Mutating a nanobody against an Oceanospirillum cyclase

The nanobody covered a largely helical patch of its target, a cyclase from Oceanospirillum, along with a neighbouring loop. This surface combined hydrophobic side chains, among them leucines, a methionine and a proline, with charged residues of both signs. Every structure and outcome described here was computed, and none was tested in the laboratory.

Target sequence, possibly one domain of the protein: MAMFVVNHKVNDFSTWKLVYDAHQATRNKFGIHDHFVIQSENDPNDVTIIGEGTEQHLRAFLASDELLNAMHSAGVIGEPKVIVGEDCL

Starting nanobody: DVQLVESGGGVVQPGGSLRLSCVASGYDSSALAFGWYRQAPGKEREKVAHIDVLGITEYADSAKGRFTISRDESKNTVYLQMNSLRPEDTAAYYCRARKLGSLSEYWGQGTLVTVSS

Backbone model:
């Protein structure tokens, strides 16, 4: 089981959140489980998602066209920052 | 930045074989997902084959059983082995790459495959 952190800017958080929530079925199919969705205190459109999945499923999902299309539909802008790793606690 | 260069195209008779190569530079190719696409004159570009970052492959129905996508990470190269070629396989073939989580798509300039009797 691996952890992921994704940080990106969005055009509008409320619009992004609707698409993100609607995408839950796709994340479930890839075995992806989100734990937190965080808005930056200084910028409500600076969004961080933290979750987990198997390393195989995470890597397949993160490079998938399903995610690319979802990010475009949700209004993600700029290049997302992505970390995949282990929980060291 | 990721740069992709295809090679290996040419003219071949029906039933023949070709191996296309896509050399990636400017990034760690083991962290990329790759696809081969083709575009025949007057048609839209279509996916032919895909290999993800873990080496799992997918194929278009028109390619199954005849084409094989593979990678050699030591050479930063992705291949498309095309067997049992048909005239309808005639097209420009393009290599496509995706980084994990990126909004960007990276494309090569293409290599021409002509299958004619």
């Amino acid at each position: 089981m691996a952890m992921f952190v994704v940080n990106h800017k969005v055009n509008d958080f409320s619009t992004w959140k609707l698409v993100y929530d609607a995408h839950q079925a796709t994340r479930n199919k890839f075995g992806i489980h989100d734990h937190f969705v965080i808005q930056s205190e200084n910028d409500p459109n600076d969004v961080t998602i933290i979750g987990e999945g198997t390393e195989q499923h995470l890597r397949a999902f993160l490079a998938s066209d399903e995610l690319l299309n979802a990010m475009h539909s949700a209004g993600v802008i700029g290049e997302p920052k992505v970390i995949v790793g282990e929980d060291c606690l | 930045d990721v740069q992709l260069v295809e090679s290996g195209g040419g003219v071949v008779q029906p039933g023949g074989s070709l191996r296309l190569s896509c050399v990636a530079s400017g990034y760690d190719s083991s962290a990329l997902a790759f696809g081969w696409y083709r575009q025949a004159p007057g048609k839209e570009r279509e996916k032919v084959a895909h290999i993800d970052v873990l080496g799992i492959t997918e194929y278009a129905d028109s390619a199954k059983g005849r084409f094989t996508i593979s990678r050699d990470e030591s050479k930063n190269t992705v291949y498309l082995q095309m067997n049992s070629l048909r005239p309808e396989d005639t097209a420009a073939y393009y290599c496509r790459a995706r980084k994990l989580g990126s909004l960007s798509e990276y494309w090569g300039q293409g290599t021409l495959v002509t299958v004619s009797s």

Residues are numbered sequentially along each chain, not by an antibody scheme. At the outset, most contacts came from the nanobody's third binding loop, CDR3. Its Arg96 and Arg98 formed salt bridges with the target's Asp65, and its Leu103 lay against the target's Met71, Val76, Ile77 and Pro80. From CDR2, Val53 and Leu54 rested on the target's Arg59. Each step mutated the running best, initially this starting nanobody, and was compared with it.

Step 1. Leucine 54 to proline in CDR2, with lysine 99 to valine and leucine 100 to aspartate in CDR3, raised predicted affinity. Leu100 had leaned on the target's Arg59, Leu62 and Ala63; Asp100 stayed against Leu62 and formed a salt bridge with Arg59, supplying a negative partner for its positive charge. Pro54 kept the leucine's contact with that arginine but not with the target's Gln56. Lys99 had only grazed the target, and Val99 made no lasting contact. Elsewhere in the nanobody, Val53 left the target's Arg59, and Arg98 lost its bonds to the target's Asp65 and Ser64 backbone. The new salt bridge was a plausible source of the gain, but the mutations arrived together, so none could be credited alone. All three were carried forward.

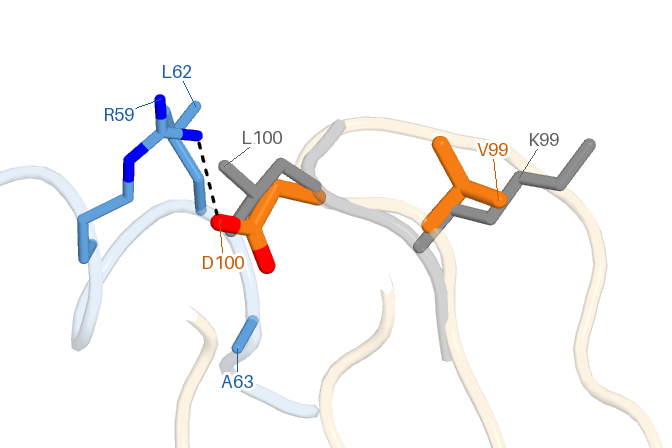
Leucine 100 to aspartate and lysine 99 to valine near the target's Arg59, Leu62 and Ala63, with old side chains in gray, new ones in orange and target residues in blue. These views use one predicted model apiece and draw its polar contacts as dashes; a bond that most other predictions lack is treated as absent in the text.

Step 2. Proline 54 to tyrosine, in CDR2, ranked worse. The proline had sat against the target's Arg59, whereas the tyrosine variant could not be placed on the target with confidence. A large aromatic side chain, or the loss of proline's backbone rigidity, may have suited the loop poorly. The running best kept its proline.

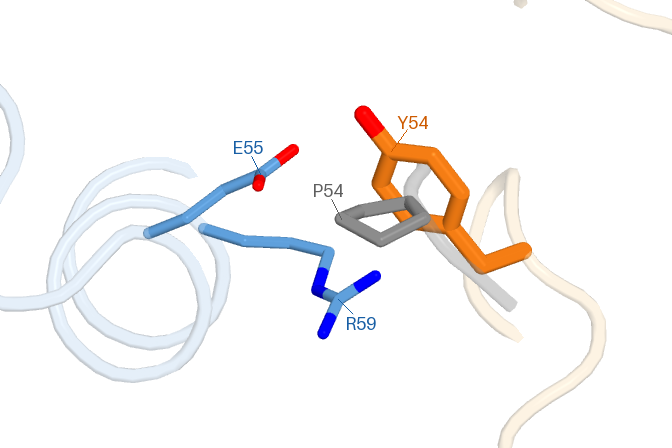
Proline 54 to tyrosine, with the target's Glu55 and Arg59.

Step 3. Glycine 101 to aspartate, in CDR3, was expected to reduce affinity sharply. Gly101 had formed a backbone-to-backbone hydrogen bond with the target's Leu62, and no reliable binding geometry emerged for the variant. Glycine permits close approaches and backbone angles that other residues resist, so a charged side chain here probably crowded the interface or distorted the loop. The mutation was discarded.

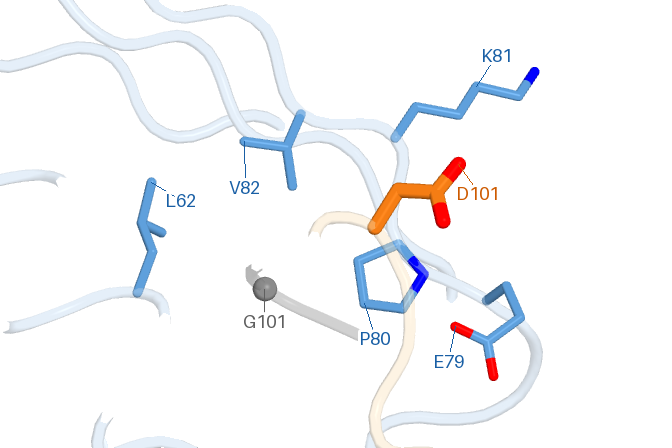
Glycine 101 to aspartate, overlaid on the earlier design's pose, with the target's Leu62, Glu79, Pro80, Lys81 and Val82.

Step 4. With serine 102 to leucine, also in CDR3, predicted affinity was much lower. The serine had hydrogen-bonded to the target's Glu79, which a leucine side chain cannot do. The modelled complex was too uncertain to show whether that loss or the shape of the leucine mattered more, and serine was retained.

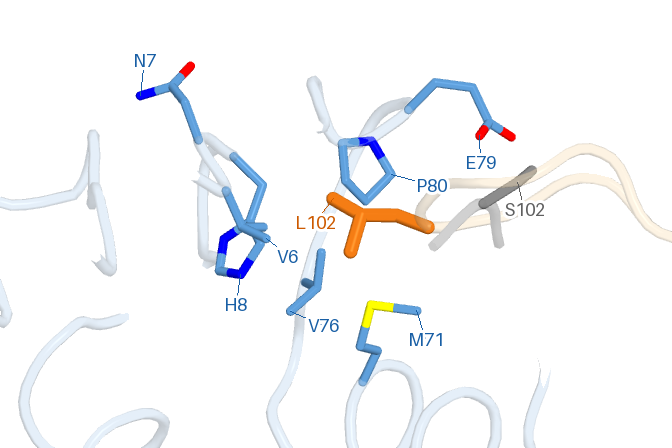
Serine 102 to leucine, overlaid on the earlier design's pose, with the target's Val6, Asn7, His8, Met71, Val76, Glu79 and Pro80.

Step 5. Serine 102 to isoleucine was predicted to be harmless, ranking about level with the running best. In place of the serine's side-chain bond, Ile102 reached the target's Glu79 through its own backbone and nestled against the target's Leu62, Met71 and Pro80. The rest of the interface shifted too. The nanobody's Leu32 met the target's Ala63, and its Tyr37 and Lys47 bonded to the target's Asp65. However, Asp100 lost its hold on the target's Arg59 and Leu62, and Gly101 lost its backbone bond. Gains and losses seemed to cancel, so the running best was unchanged. Since isoleucine and leucine are the same size, bulk alone could not explain step 4; where the side chain branches may have mattered.

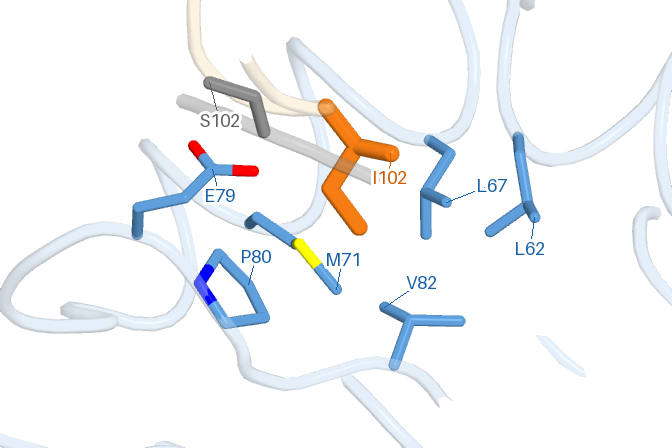
Serine 102 to isoleucine, with the target's Leu62, Leu67, Met71, Glu79, Pro80 and Val82.

Step 6. Leucine 103 to tyrosine, in CDR3, was predicted to be very harmful. In the running best, Leu103 lay among the target's Met71, His72, Val76, Ile77 and Pro80, while its backbone hydrogen-bonded to the target's Glu79. The variant had no dependable pose. This mostly hydrophobic site apparently suited a compact aliphatic side chain better than a long, rigid ring tipped with a hydroxyl, and the leucine stayed.

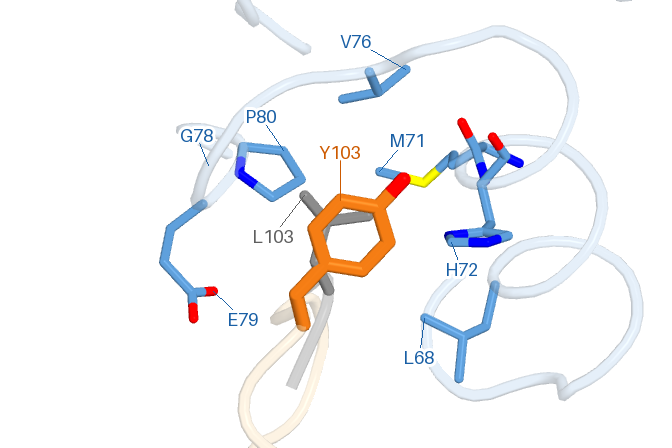
Leucine 103 to tyrosine, with the target's Leu68, Met71, His72, Val76, Gly78, Glu79 and Pro80.

Step 7. Arginine 98 to glutamine, in CDR3, ranked far worse. Arg98 had been hydrogen-bonding to the backbone of the target's Ala63 and lying along the target's Leu68; with glutamine, the placement of the nanobody became uncertain. Arginine offers both a long stem for packing and a charged tip well suited to backbone carbonyls. The shorter, neutral glutamine probably could not fill both roles, and it was not adopted.

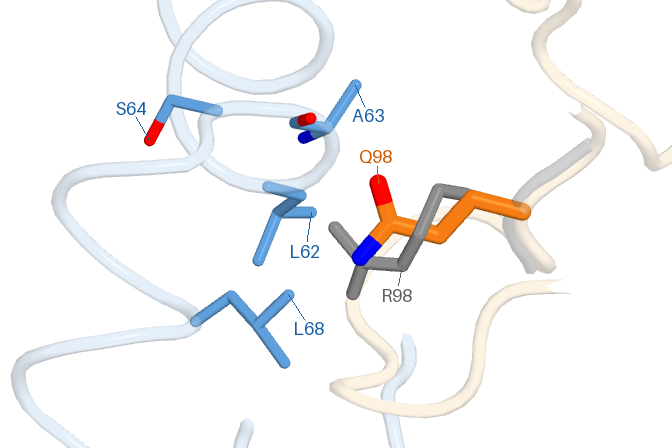
Arginine 98 to glutamine, overlaid on the earlier design's pose, with the target's Leu62, Ala63, Ser64 and Leu68.

Step 8. Serine 102 to glycine, in CDR3, was expected to hurt. The side-chain hydrogen bond to the target's Glu79 disappeared, and Gly102 only brushed the target's Leu68, Met71, Glu79 and Pro80. New hydrogen bonds, from the nanobody's Arg98 to the target's Ser64 backbone and from its Ser104 backbone to the target's Glu79, did not make up the difference. Glycine offered neither serine's hydroxyl nor isoleucine's packing, and may also have loosened the loop. Serine remained in place.

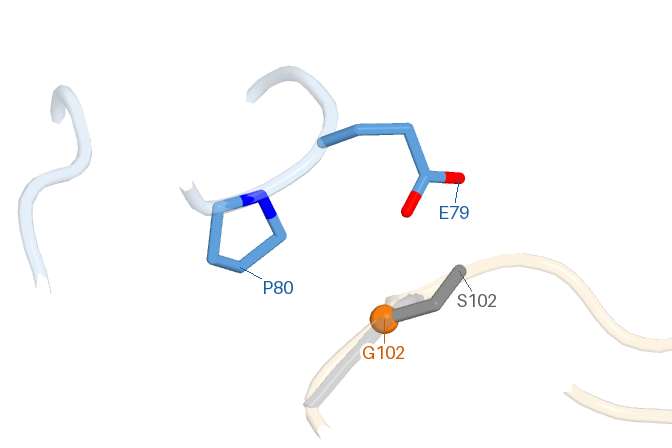
Serine 102 to glycine, with the target's Glu79 and Pro80.

Step 9. Arginine 96 to proline, near the base of CDR3, lowered predicted affinity greatly. Arg96 had formed a salt bridge with the target's Asp65, and the variant yielded no trustworthy complex. Proline removes the positive charge, lacks a backbone amide hydrogen and restricts the chain, so damage to the loop's shape could not be separated from loss of the ion pair. The arginine was kept.

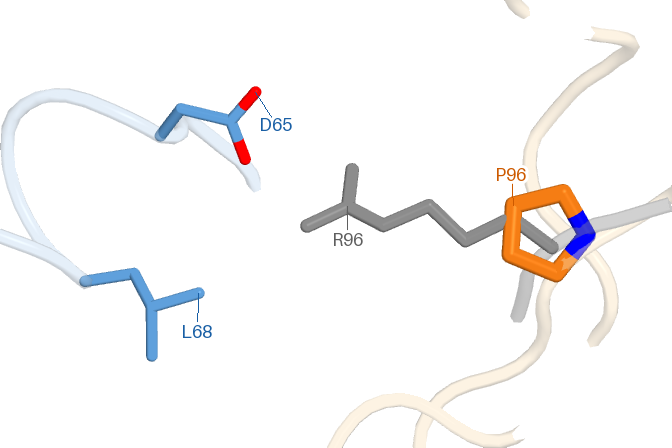
Arginine 96 to proline, overlaid on the earlier design's pose, with the target's Asp65 and Leu68.

Step 10. Serine 104 to threonine, in CDR3, was expected to enhance affinity substantially. Ser104 had hydrogen-bonded to the target's Glu79; Thr104 preserved that bond and engaged the glutamate through its backbone as well. The nanobody also gained a salt bridge from framework Lys47 to the target's Asp65, and its Glu105 settled against the target's Leu68. Threonine keeps the hydroxyl while adding a methyl branch that limits backbone freedom, which may have steadied the loop in a favorable shape. This variant became the running best.

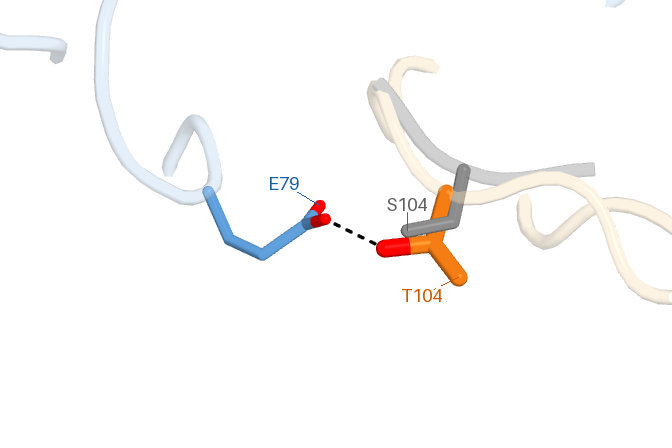
Serine 104 to threonine, with the target's Glu79.

Step 11. Isoleucine 56 to asparagine, in CDR2, ranked worse. The hydrophobic isoleucine and the polar asparagine each made only glancing contact with the target's Gln56, so the contacts did not explain the decline. The running best kept isoleucine.

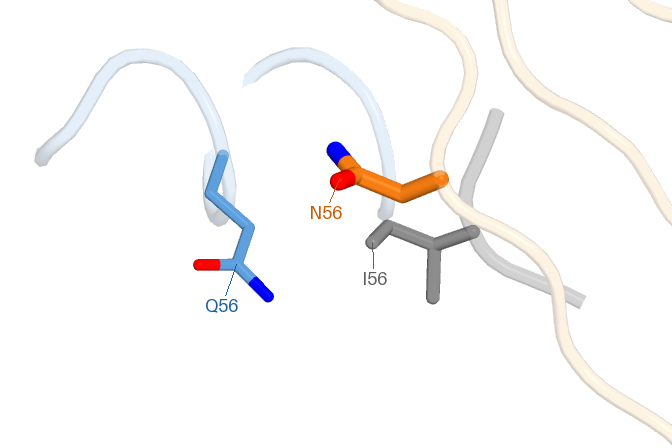
Isoleucine 56 to asparagine in the nanobody, with the target's Gln56.

Step 12. After glutamate 105 to aspartate, in CDR3, predicted affinity was far lower. Glu105 had rested on the target's Leu68, while the variant's position on the target was poorly defined. Both residues are acidic, but aspartate is one methylene shorter, leaving less nonpolar stem to lay against a leucine and drawing the charge nearer the backbone. Length therefore seemed to matter, and the mutation was dropped.

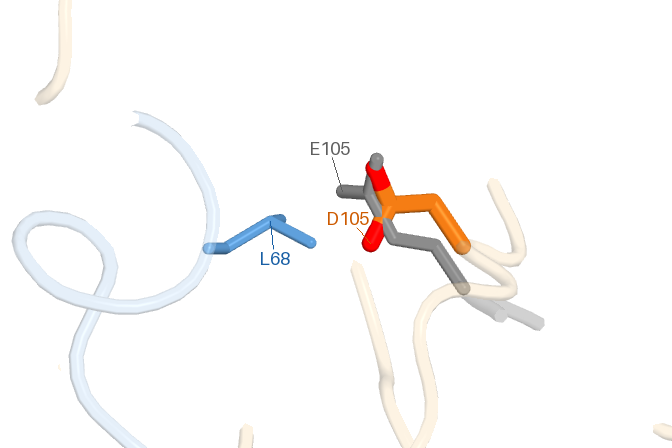
Glutamate 105 to aspartate, with the target's Leu68.

Step 13. Arginine 96 to threonine, arginine 98 to lysine and serine 102 to asparagine, all in CDR3, were together predicted to be strongly harmful. The original residues had bonded, respectively, to the target's Asp65, Ala63 backbone and Glu79, and no convincing pose was found for their replacements. Threonine cannot form a salt bridge, lysine lacks arginine's broad hydrogen-bonding tip, and asparagine is bulkier than serine. Any of these could have contributed, and none was carried forward.

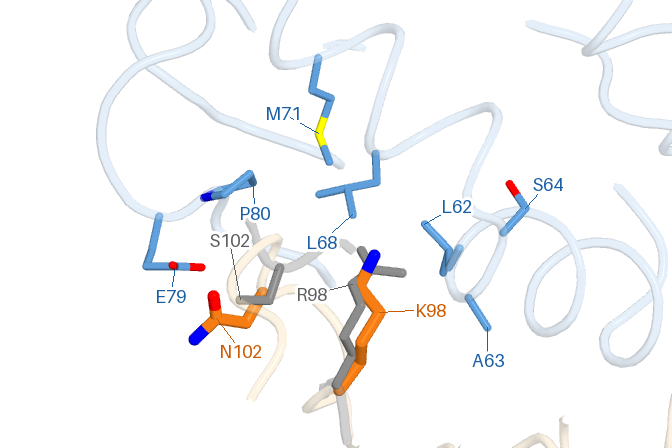
Arginine 98 to lysine and serine 102 to asparagine, overlaid on the earlier design's pose, with the target's Leu62, Ala63, Ser64, Leu68, Met71, Glu79 and Pro80.

Step 14. Valine 99 to arginine, in CDR3, was expected to help. Neither side chain held a persistent contact with the target, but the neighbours changed. The nanobody's Arg98 gained hydrogen bonds to the backbone of the target's Leu62 and Ser64, while its Leu103 picked up the target's Ile77 and gave up its backbone bond to the target's Glu79. The benefit was probably indirect, perhaps through the loop's conformation or the comfort of a charged side chain in solvent. Arg99 joined the running best.

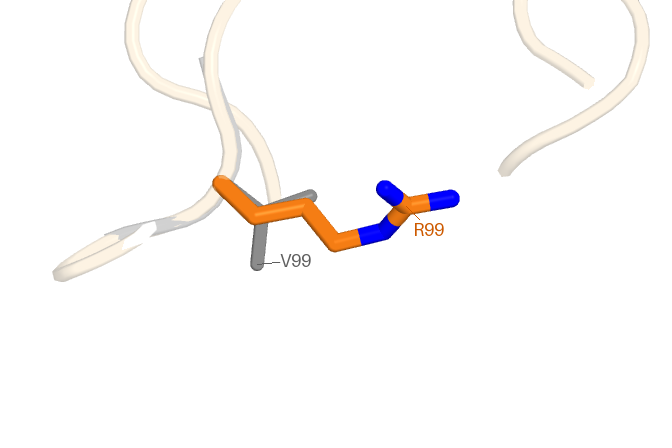
Valine 99 to arginine, with no target residue close enough to be drawn.

Step 15. Aspartate 100 to tyrosine, in CDR3, ranked much worse. Asp100 had paired with the target's Arg59 and touched the target's Leu62, whereas the tyrosine variant could not be modelled reliably in the complex. Loss of charge may not have been the whole cause, since the starting design had accommodated leucine here; the larger ring may also have fitted badly. Aspartate was retained.

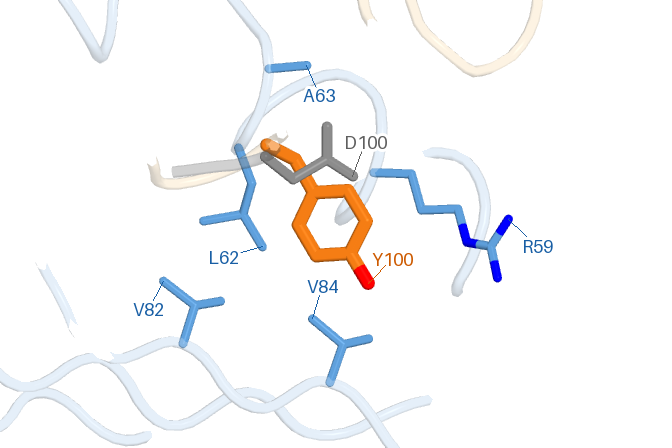
Aspartate 100 to tyrosine, with the target's Arg59, Leu62, Ala63, Val82 and Val84.

Step 16. Proline 54 to tyrosine, the CDR2 mutation of step 2 made in the current running best, was expected to reduce affinity. Its contacts could be read this time: Tyr54 lay on the target's Arg59, as proline had, and added packing and a hydrogen bond with the target's Glu55. The extra contacts did not account for the poorer ranking, which may instead have reflected the loss of proline's restraint on the loop. Proline stayed.

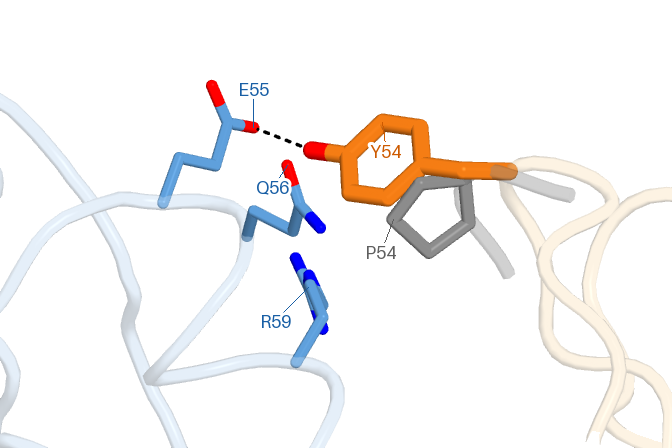
Proline 54 to tyrosine, with the target's Glu55, Gln56 and Arg59.

Step 17. Alanine 33 to valine in CDR1, with proline 54 to tyrosine and isoleucine 56 to asparagine in CDR2, gave much lower predicted affinity. Val33 pressed on the target's Ala63, which the smaller alanine had scarcely reached. Tyr54 again contacted the target's Glu55 and Arg59, and Asn56, like the isoleucine, only skimmed the target's Gln56. The nanobody's His50 gained packing and a hydrogen bond at the target's Ala63, and Leu103 regained its backbone bond to the target's Glu79, but Arg98 lost its bond to the target's Ser64. Both CDR2 mutations had ranked worse singly, so their costs may have accumulated; the valine's own effect was never isolated. The combination was discarded.

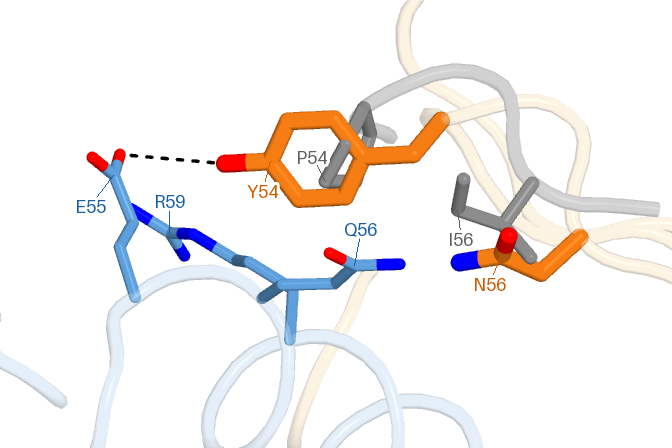
Proline 54 to tyrosine and isoleucine 56 to asparagine, with the target's Glu55, Gln56 and Arg59.

The best design overall came from step 14. It ranked far better than the start and had a confidently predicted interface. Its net mutations were leucine 54 to proline, lysine 99 to arginine, leucine 100 to aspartate and serine 104 to threonine.

Final nanobody: DVQLVESGGGVVQPGGSLRLSCVASGYDSSALAFGWYRQAPGKEREKVAHIDVPGITEYADSAKGRFTISRDESKNTVYLQMNSLRPEDTAAYYCRARRDGSLTEYWGQGTLVTVSS

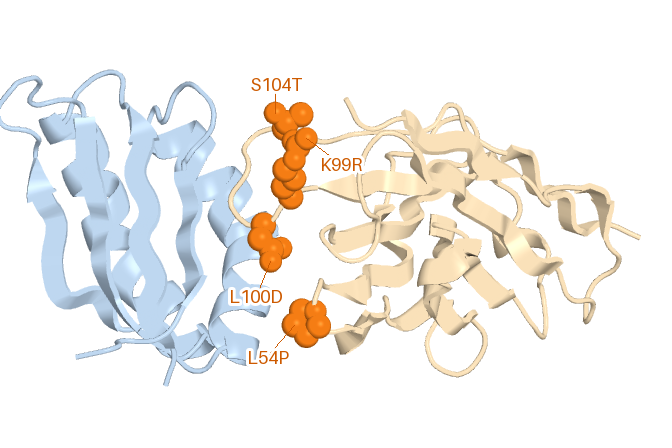
The whole final complex, with the target in pale blue, the nanobody in pale orange and the side chains that differ from the start as orange spheres.

For this target, the predictions favored an interface carried mainly by CDR3, with a suitable partner for each charged residue. The nanobody's Arg96 and framework Lys47 met the target's Asp65, Asp100 met the target's Arg59, and the hydroxyls of Ser102 and Thr104 met the target's Glu79. Threonine at 104 was the clearest gain from a single mutation. Between these polar anchors, the favored binder had leucine at 103 for the hydrophobic patch around the target's Met71, and glycine at 101 for a close backbone approach to the target's Leu62. It also had long side chains, Arg98 and Glu105, against the target's Leu68, with the arginine bonding to the target's backbone from Leu62 to Ser64. Away from the core, proline at 54, isoleucine at 56 and arginine at 99 were preferred.

The predictions argued against tyrosine at binder positions 54, 100 and 103, aspartate at 101, proline at 96, and shorter side chains at 98 and 105. Position 102 tolerated isoleucine but not leucine or glycine. Extra contacts alone did not ensure higher predicted affinity, and the favored designs kept the core CDR3 side chains matched to the target in charge, length and shape.